Researcher: The target is Rpo7, a DNA-directed RNA polymerase subunit from TACK group archaea: MFYRYRVVDIVNIKPKMFREDLQEAAWRQLRDKYVGLPHKDLGYVIMISRPKVDTFGKIIAEDGSSNHKAEFYVYSFKPVKGEVLEGTVVEIQNFGVFIRIAGADALAHKSVLMDDVVDINRVEKMVIGRKSRRILRVGDVVRGRVVDVALPKKNSLMKIALYMKSPYLGKIEWIMDNIYGQKVEAGGEEK

The starting design is a 64-residue minibinder: GLRLNPGSQNLSEPRVDSEEEVLRIAGRIRRFAEEDQARGELSEEEVEIVYQFALNTLFPQYFN

Predicted starting complex, target first:
């Protein structure tokens, strides 16, 4: 799920940047390239370390720029099938709900939101369980198991399918009610 | 291009549903980031960003 990659990349330094410190210019360029963005091989990049930049550059004849090798570490997040993640409901559609997870776009189909038949009200932006009367709204925090991961295409987030139909999954308040709201009724006291 | 080298690490394992496992994984991530900070490769603020991302991603209800 979380990784620290050792990475080598090439940094192109334009002539207008030659007056700047090489290590600082390279770090700024690599930070802008990677941090807060999805990468097909790395996942969602949380942060990079300051690079070790080779001072020997290869000059590019066309524009006089210089290519330098840079070595650094990447902290990244990759969702994995079977892992449990939490996120916020951002959209409700007739087929399911969209959930924001840091570094990924997630979808839970209406059939896996809860152990109940659901009615979806797009005008009220909510999901209602027919028997349970449980409500899921935009802004709710939910827990789901990753059942599928689609690798990112260029300039897109990872797409995740979530499963929320269990006592330990779903809207956080439902989970708390299922686990901690139930007391031993046979005369035991729970604190 | 980008090249992945030896010395890359998986900082997390498949977790068991417990607060202790979440704290252990987040703590491991923080220790690696703090070692990078000690070498001058991350700032204190950047270590905190990595750590808070891990906490908020794993189980937000344990930390909110």
């Amino acid at each position: 799920m979380f990784y620290r990659y050792r990475v080598v990349d090439i940094v192109n330094i334009k002539p207008k940047m030659f007056r700047e410190d090489l290590q600082e210019a390279a770090w700024r360029q690599l930070r802008d390239k990677y941090v807060g963005l999805p990468h097909k091989d790395l996942g969602y990049v949380i942060m990079i370390s300051r690079p070790k930049v080779d001072t020997f550059g290869k000059i590019i004849a066309e524009d006089g720029s210089s290519n330098h090798k840079a070595e650094f570490y990447v902290y990244s997040f990759k969702p994995v099938k079977g892992e449990v993640l939490e996120g916020t409901v951002v959209e409700i559609q007739n087929f399911g709900v969209f959930i924001r997870i840091a570094g990924a776009d997630a979808l839970a189909h209406k059939s896996v939101l809860m152990d109940d038949v659901v009615d979806i009200n797009r005008v009220e932006k909510m999901v209602i369980g027919r028997k349970s009367r449980r409500i899921l709204r935009v802004g709710d925090v939910v827990r789901g198991r990753v059942v599928d991961v689609a690798l990112p295409k260029k300039n897109s987030l990872m797409k995740i399918a979530l499963y929320m139909k269990s006592p330990y999954l779903g809207k956080i308040e439902w989970i708390m009610d299922n686990i901690y709201g139930q007391k031993v009724e046979a005369g035991g006291e729970e604190k | 291009g980008l090249r992945l080298n030896p010395g890359s690490q998986n900082l997390s394992e498949p977790r068991v549903d417990s607060e202790e496992e979440v704290l252990r994984i987040a703590g491991r991530i923080r220790r690696f980031a703090e070692e990078d900070q000690a070498r001058g490769e991350l700032s204190e603020e950047e270590v905190e960003i990595v750590y808070q991302f891990a906490l908020n991603t794993l189980f937000p209800q344990y930390f909110n």

How do they meet?

Modeller: The binder's N-terminal loop runs along the target's first strand, pairing backbone to backbone. Its two helices cover a sheet surface that includes target Phe2, Arg4, Met47, Tyr75 and Phe77, and its tail reaches toward target Val84 and Glu86. All the structures and binding effects we discuss are computed, with none measured.

Researcher: Binder Leu11, in the N-terminal loop, shares a backbone hydrogen bond with target Phe2 and rests against Phe2, Tyr3, Arg4 and Tyr75. Does mutating leucine 11 to glutamine improve recognition of the target?

Modeller: No, predicted recognition worsens. Glutamine finds no lasting contact and the binder shifts. Binder Ile29 reaches target Tyr75, but binder Leu4 and Ser8 lose their hold on the first strand. Leucine probably anchors the loop among the aromatic rings in a way a polar amide cannot. The starting design remains the parent, the best so far and the base for the next variant.

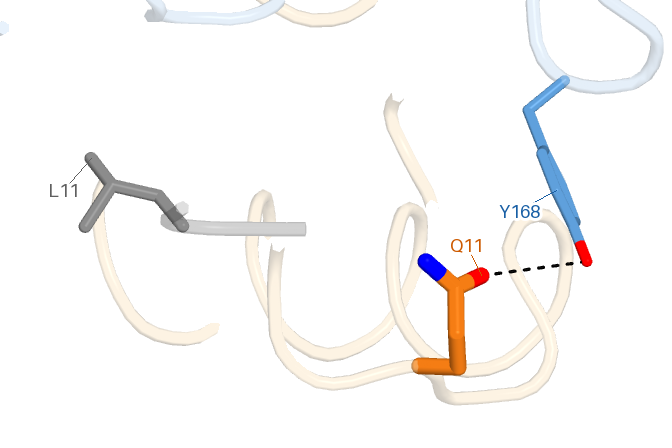
Leucine 11 to glutamine, with the old binder laid onto the new pose, the old side chain gray, the new one orange and target Tyr168 blue. Each close-up shows one of several predicted models, with close polar atoms joined by dashes; a bond that most other predictions lack is treated as absent in the text.

Researcher: Binder loop residue Asn10 lies against target Tyr3. Binder Phe32, in helix 1, touches target Arg4, and its backbone hydrogen-bonds to Tyr75. If I introduce asparagine 10 to proline and phenylalanine 32 to valine, does binding go down?

Modeller: No, predicted binding goes up, and this variant becomes the parent. Both positions keep their contacts, and Val32 adds packing against target Tyr75. Binder Pro14 meets target Met1, although some polar contacts disappear elsewhere. Proline may stiffen the loop and valine may fit more easily, but neither mutation can be credited alone.

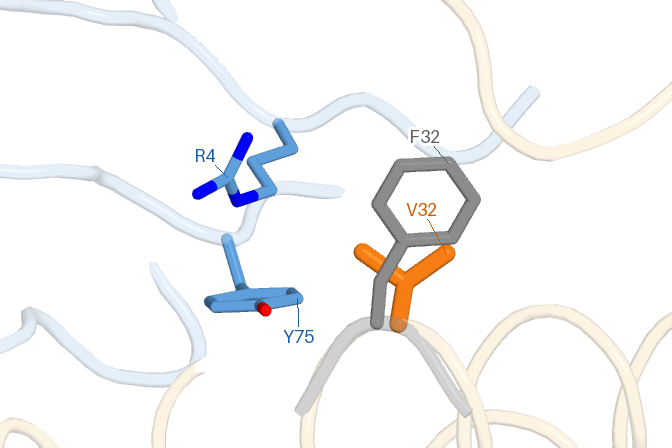
Phenylalanine 32 to valine, beside target Arg4 and Tyr75.

Researcher: Binder Ser8, in the same loop as Pro10, touches target Tyr5 and hydrogen-bonds to the Arg6 backbone. Is serine 8 to tyrosine tolerated without loss of affinity?

Modeller: No, predicted affinity is lost. The ring lies against target Tyr3 and Tyr5, but the serine's hydrogen bond goes, as does the one from binder Pro6 to target Arg6. Extra aromatic contact apparently cannot replace the bonds that position this loop.

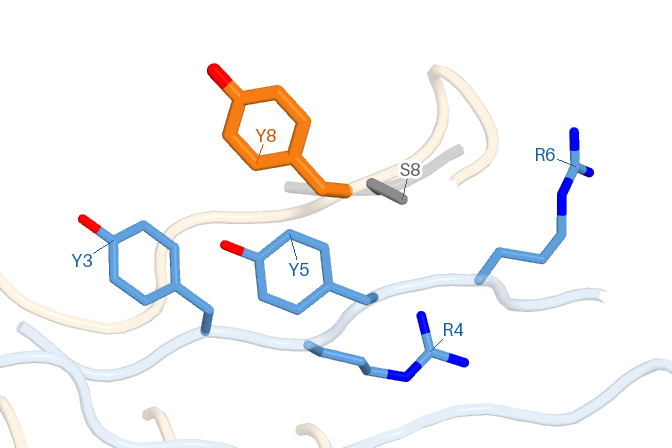
Serine 8 to tyrosine, with target Tyr3, Arg4, Tyr5 and Arg6.

Researcher: Binder Ile29, in helix 1, sits against target Phe2. What does isoleucine 29 to phenylalanine do to the strength of the complex?

Modeller: It greatly weakens the modelled complex. The ring reaches target Ile46 and Tyr75 as well as Phe2, yet the binder's loop loses hydrogen bonds to target Arg4 and Arg6. The added bulk may pry the loop away from the strand.

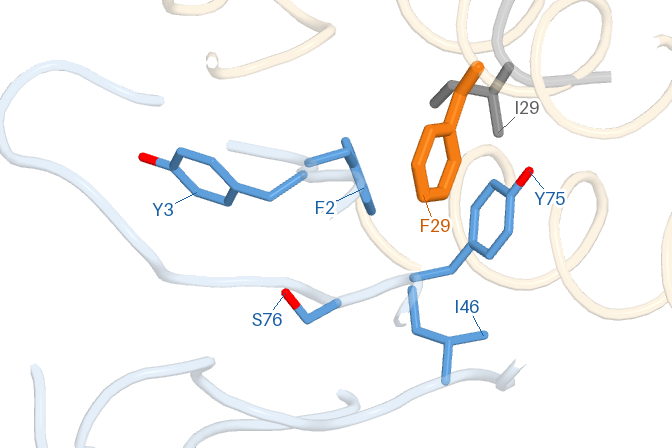
Isoleucine 29 to phenylalanine, among target Phe2, Ile46 and Tyr75.

Researcher: Binder Arg39, also in helix 1, sits near the like charge of target Arg4. Is the binder improved by arginine 39 to lysine?

Modeller: It appears not; predicted binding hardly changes. Lysine is also positive and stays near target Arg4, so any repulsion presumably persists. The parent keeps arginine.

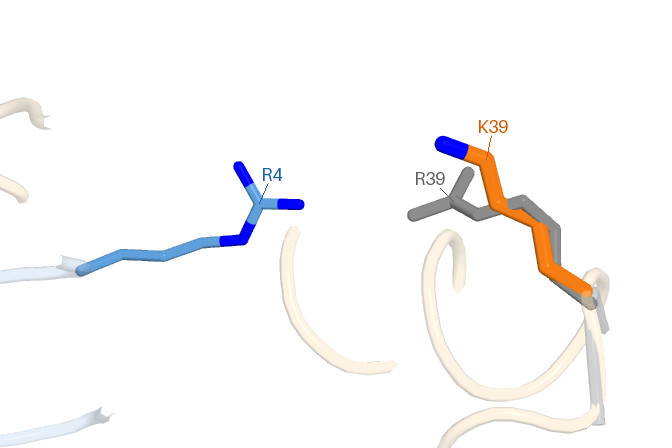
Arginine 39 to lysine, near target Arg4.

Researcher: Binder Leu4, in the N-terminal loop, touches target Tyr5, while Pro60 in the parent's tail has no stable partner. Does leucine 4 to aspartate with proline 60 to arginine improve recognition?

Modeller: No, computed recognition worsens. Arg60 reaches target Glu86 and new hydrogen bonds form elsewhere, but Asp4 makes no lasting contact, and binder Leu2 leaves target Tyr34 and Leu42. A carboxylate probably suits this hydrophobic patch poorly, though either mutation could be responsible.

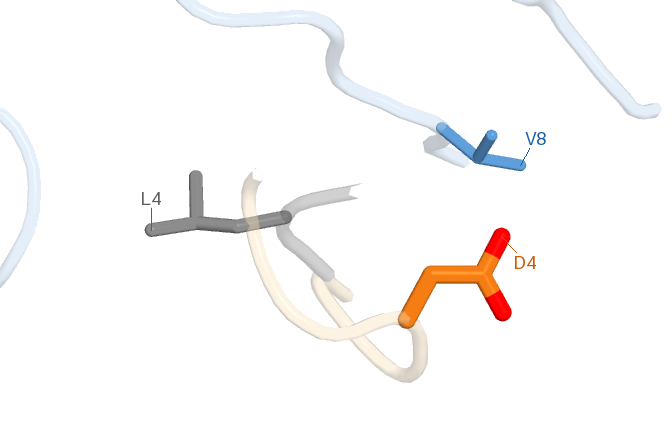
Leucine 4 to aspartate, near target Val8, with the old binder laid onto the new pose.

Researcher: So binder Leu4 stays against target Tyr5, and binder Ala54, in helix 2, touches target Phe2. If I introduce leucine 4 to tryptophan and alanine 54 to phenylalanine, does binding go down?

Modeller: Yes, it is predicted to drop. Trp4 spreads across target Tyr5, Asp41 and Leu42, and Phe54 still touches target Phe2. Binder Leu2 again loses target Tyr34 and Leu42. Replacing Leu4 may unsettle that neighbour in both variants, although crowding at position 54 could also matter here.

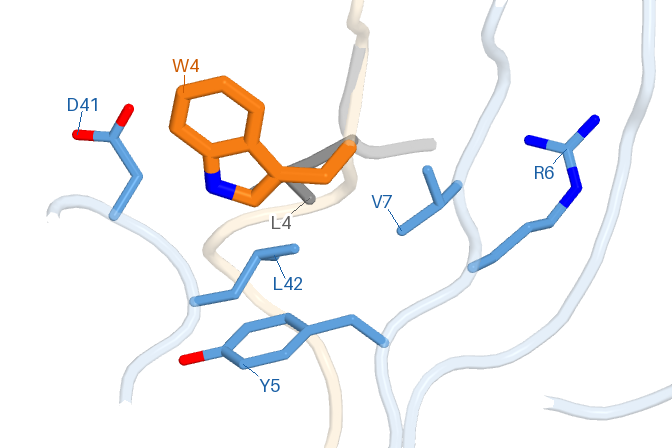
Leucine 4 to tryptophan, with target Tyr5, Asp41 and Leu42.

Researcher: In the parent's tail, Phe59 leans on target Glu86. Is phenylalanine 59 to lysine tolerated without loss of affinity?

Modeller: Yes, and predicted affinity even improves, making this the new parent. Lysine lies along target Val84, Glu86 and Arg143 and forms a salt bridge with Glu86, while binder Tyr62 gains contact with target Ile179. Pairing with the acid seems to outweigh the nearby positive charge of Arg143.

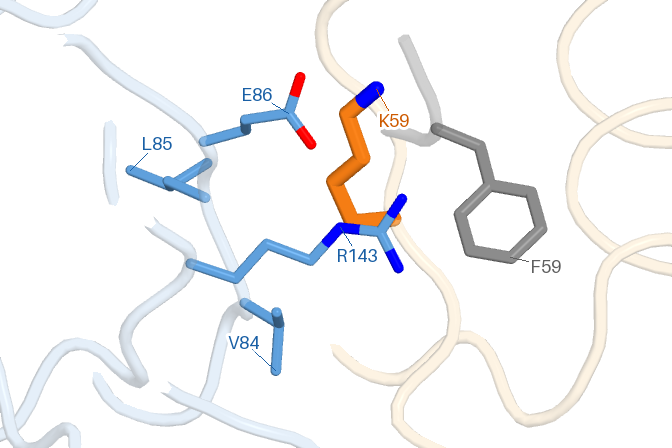
Phenylalanine 59 to lysine, by target Val84, Glu86 and Arg143, with the old binder laid onto the new pose.

Researcher: Binder Asp36, in helix 1, makes a salt bridge with target Arg4 and a hydrogen bond to Tyr75. What does aspartate 36 to tryptophan do to the strength of the complex?

Modeller: It weakens it sharply in the prediction, leaving no reliable bound arrangement to inspect. Tryptophan removes the negative charge and adds a large ring, so lost polar pairing and crowding are both plausible causes.

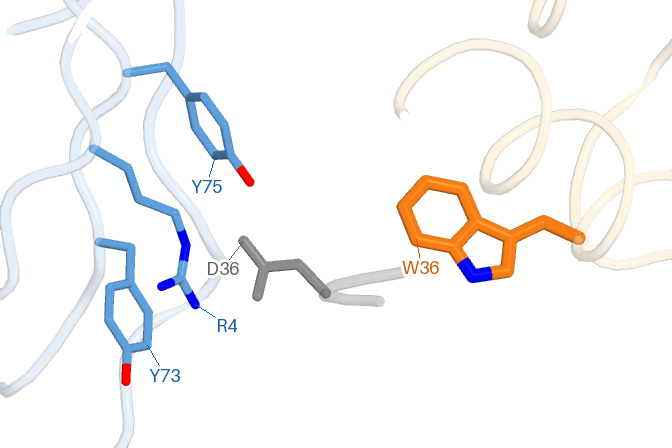
Aspartate 36 to tryptophan, laid onto the parent's pose beside target Arg4, Tyr73 and Tyr75.

Researcher: Binder Phe53, in helix 2, contacts target Phe2, Tyr44, Ile46, Phe77 and Ala102. Is the binder improved by phenylalanine 53 to glutamate?

Modeller: It appears not; predicted binding is far worse, and the binder cannot be placed with confidence. Glutamate would give up the ring's packing and bring a charge into a hydrophobic pocket, where little is likely to repay the cost of shedding water.

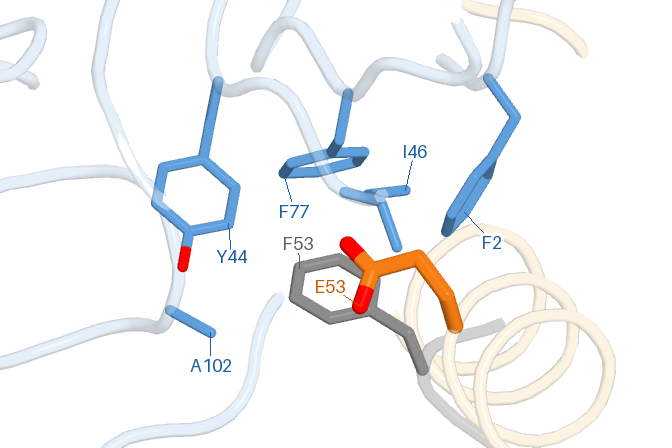
Phenylalanine 53 to glutamate, laid onto the parent's pose among target Phe2, Tyr44, Ile46, Phe77 and Ala102.

Researcher: The binder's C-terminal Asn64 has no persistent target contact. Does asparagine 64 to glutamine improve recognition?

Modeller: No, modelled recognition is essentially unaffected, so asparagine stays. Glutamine only grazes target Arg145, probably too lightly to matter.

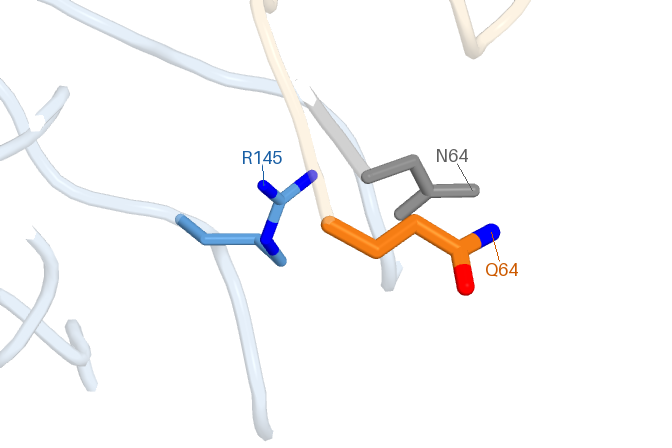
Asparagine 64 to glutamine, near target Arg145.

Researcher: Binder Pro14, in the loop before helix 1, touches target Met1 and Val80. If I mutate proline 14 to lysine, does binding go down?

Modeller: No, predicted binding holds steady. Lysine keeps target Val80 and lets go of Met1, suggesting that neither the Met1 contact nor the rigid ring is essential. The parent is unchanged.

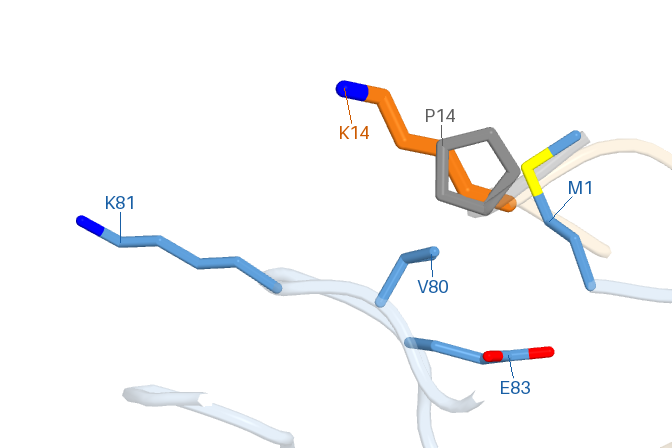
Proline 14 to lysine, with target Met1 and Val80.

Researcher: The binder's N-terminal Gly1 brushes target Val8 and Asp9. Binder Leu42, between the helices, rests on target Ser49 and Tyr75. Is glycine 1 to tyrosine with leucine 42 to arginine tolerated without loss of affinity?

Modeller: No, computed affinity falls. Tyr1 meets target Ile10, while Arg42 abandons the leucine's contacts and lies near target Arg31. Some packing is gained elsewhere, but hydrogen bonds to target Arg6 are lost. Trading hydrophobic contact for charge repulsion may hurt, though the tyrosine's share is unknown.

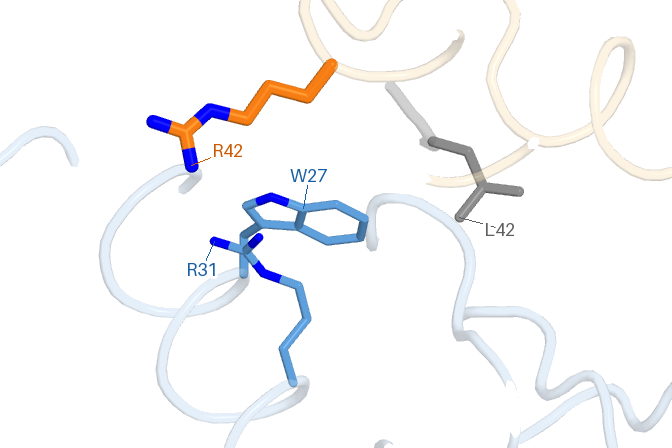
Leucine 42 to arginine, near target Trp27 and Arg31, with the old binder laid onto the new pose.

Researcher: Binder Gln61, in the tail, touches target Val84 and hydrogen-bonds to Arg145 and the Gly82 backbone. What does glutamine 61 to tryptophan do to the strength of the complex?

Modeller: Nothing notable is predicted, and glutamine stays. Tryptophan covers target Gly82 and Val84 without those hydrogen bonds, so packing may roughly compensate for them.

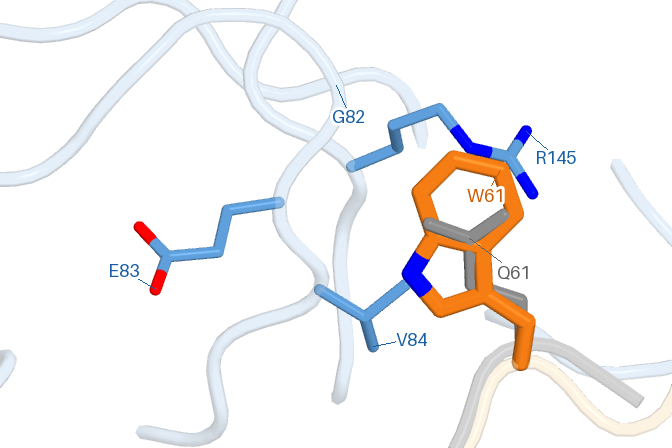
Glutamine 61 to tryptophan, with target Gly82, Val84 and Arg145.

Researcher: Binder Ser43, between the helices, just reaches target Arg50. Is the binder improved by serine 43 to glutamate?

Modeller: It appears not; expected binding is about the same, so serine stays. Despite the opposite charges, glutamate only skims target Arg50 and forms no salt bridge, which may be why it adds nothing.

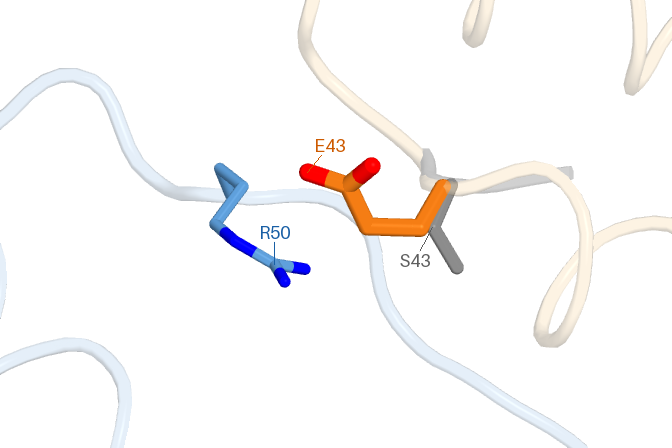
Serine 43 to glutamate, near target Arg50.

Researcher: Binder Glu46, in helix 2, lies against target Met47 and forms a salt bridge with Arg50. Does glutamate 46 to methionine improve recognition?

Modeller: No, predicted recognition is much the same, and the parent stands. Methionine gives up the bridge but touches target Trp27 as well as Met47, while binder Glu41 pairs with target Lys52. The gains and loss probably cancel.

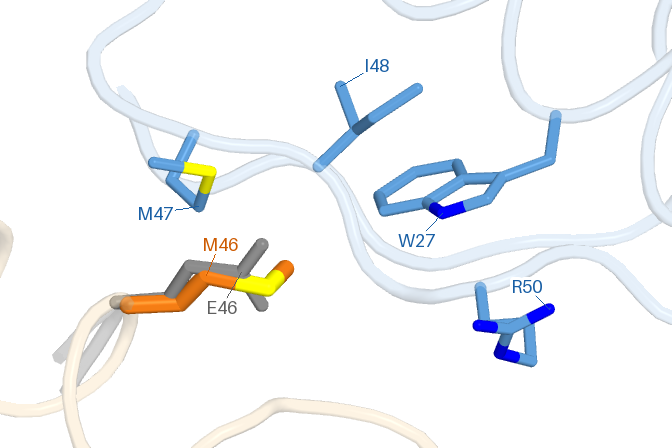
Glutamate 46 to methionine, with target Trp27, Met47 and Arg50.

Researcher: Binder loop residue Arg3 pairs its backbone with target Val8, and Tyr62 in the binder's tail rests on target Tyr168 and Ile179. If I introduce arginine 3 to glutamate and tyrosine 62 to leucine, does binding go down?

Modeller: Yes, modelled binding drops. Glu3 keeps the backbone bond, but Leu62 finds no steady partner, and binder Lys59 loses its salt bridge with target Glu86. Despite some new contacts elsewhere, a rearranged tail could explain the drop, though the two mutations cannot be separated.

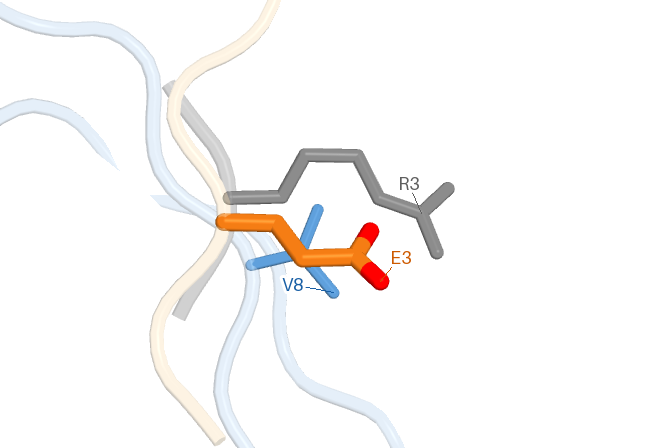
Arginine 3 to glutamate, beside target Val8.

Researcher: Which design comes out best overall?

Modeller: The one carrying asparagine 10 to proline, phenylalanine 32 to valine and phenylalanine 59 to lysine. It is predicted to bind far better than the start, with a confidently modelled interface. Its sequence is: GLRLNPGSQPLSEPRVDSEEEVLRIAGRIRRVAEEDQARGELSEEEVEIVYQFALNTLKPQYFN

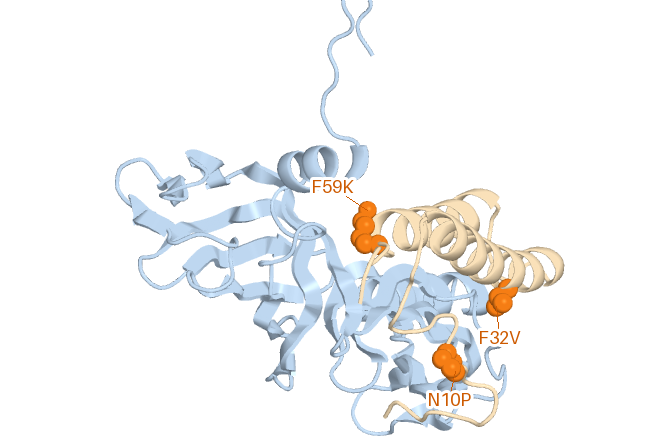
The whole final complex, with the target pale blue, the binder pale orange and the side chains that differ from the start as orange spheres.

Researcher: What does this target want from a binder?

Modeller: The predictions favor closely fitted hydrophobic side chains around target Phe2 and Tyr75, notably binder Leu11, Ile29 and Phe53. They also favor complementary charges, with binder Asp36 facing target Arg4 and binder Lys59 facing target Glu86. The binder's N-terminal loop does best hydrogen-bonded along the target's first strand, with a small polar serine at 8. Binder Pro10 and Val32 are favored as a pair, and keeping binder Leu4, Leu42 and Tyr62 looks prudent, though that evidence comes from double mutations.

Binder positions 14, 39, 43, 46, 61 and 64 accept the replacements tried without predicted gain. The things to avoid are polar or charged groups at the hydrophobic anchors, large rings at binder positions 8, 29 and 36, and extra packing that costs the loop its hydrogen bonds to the strand.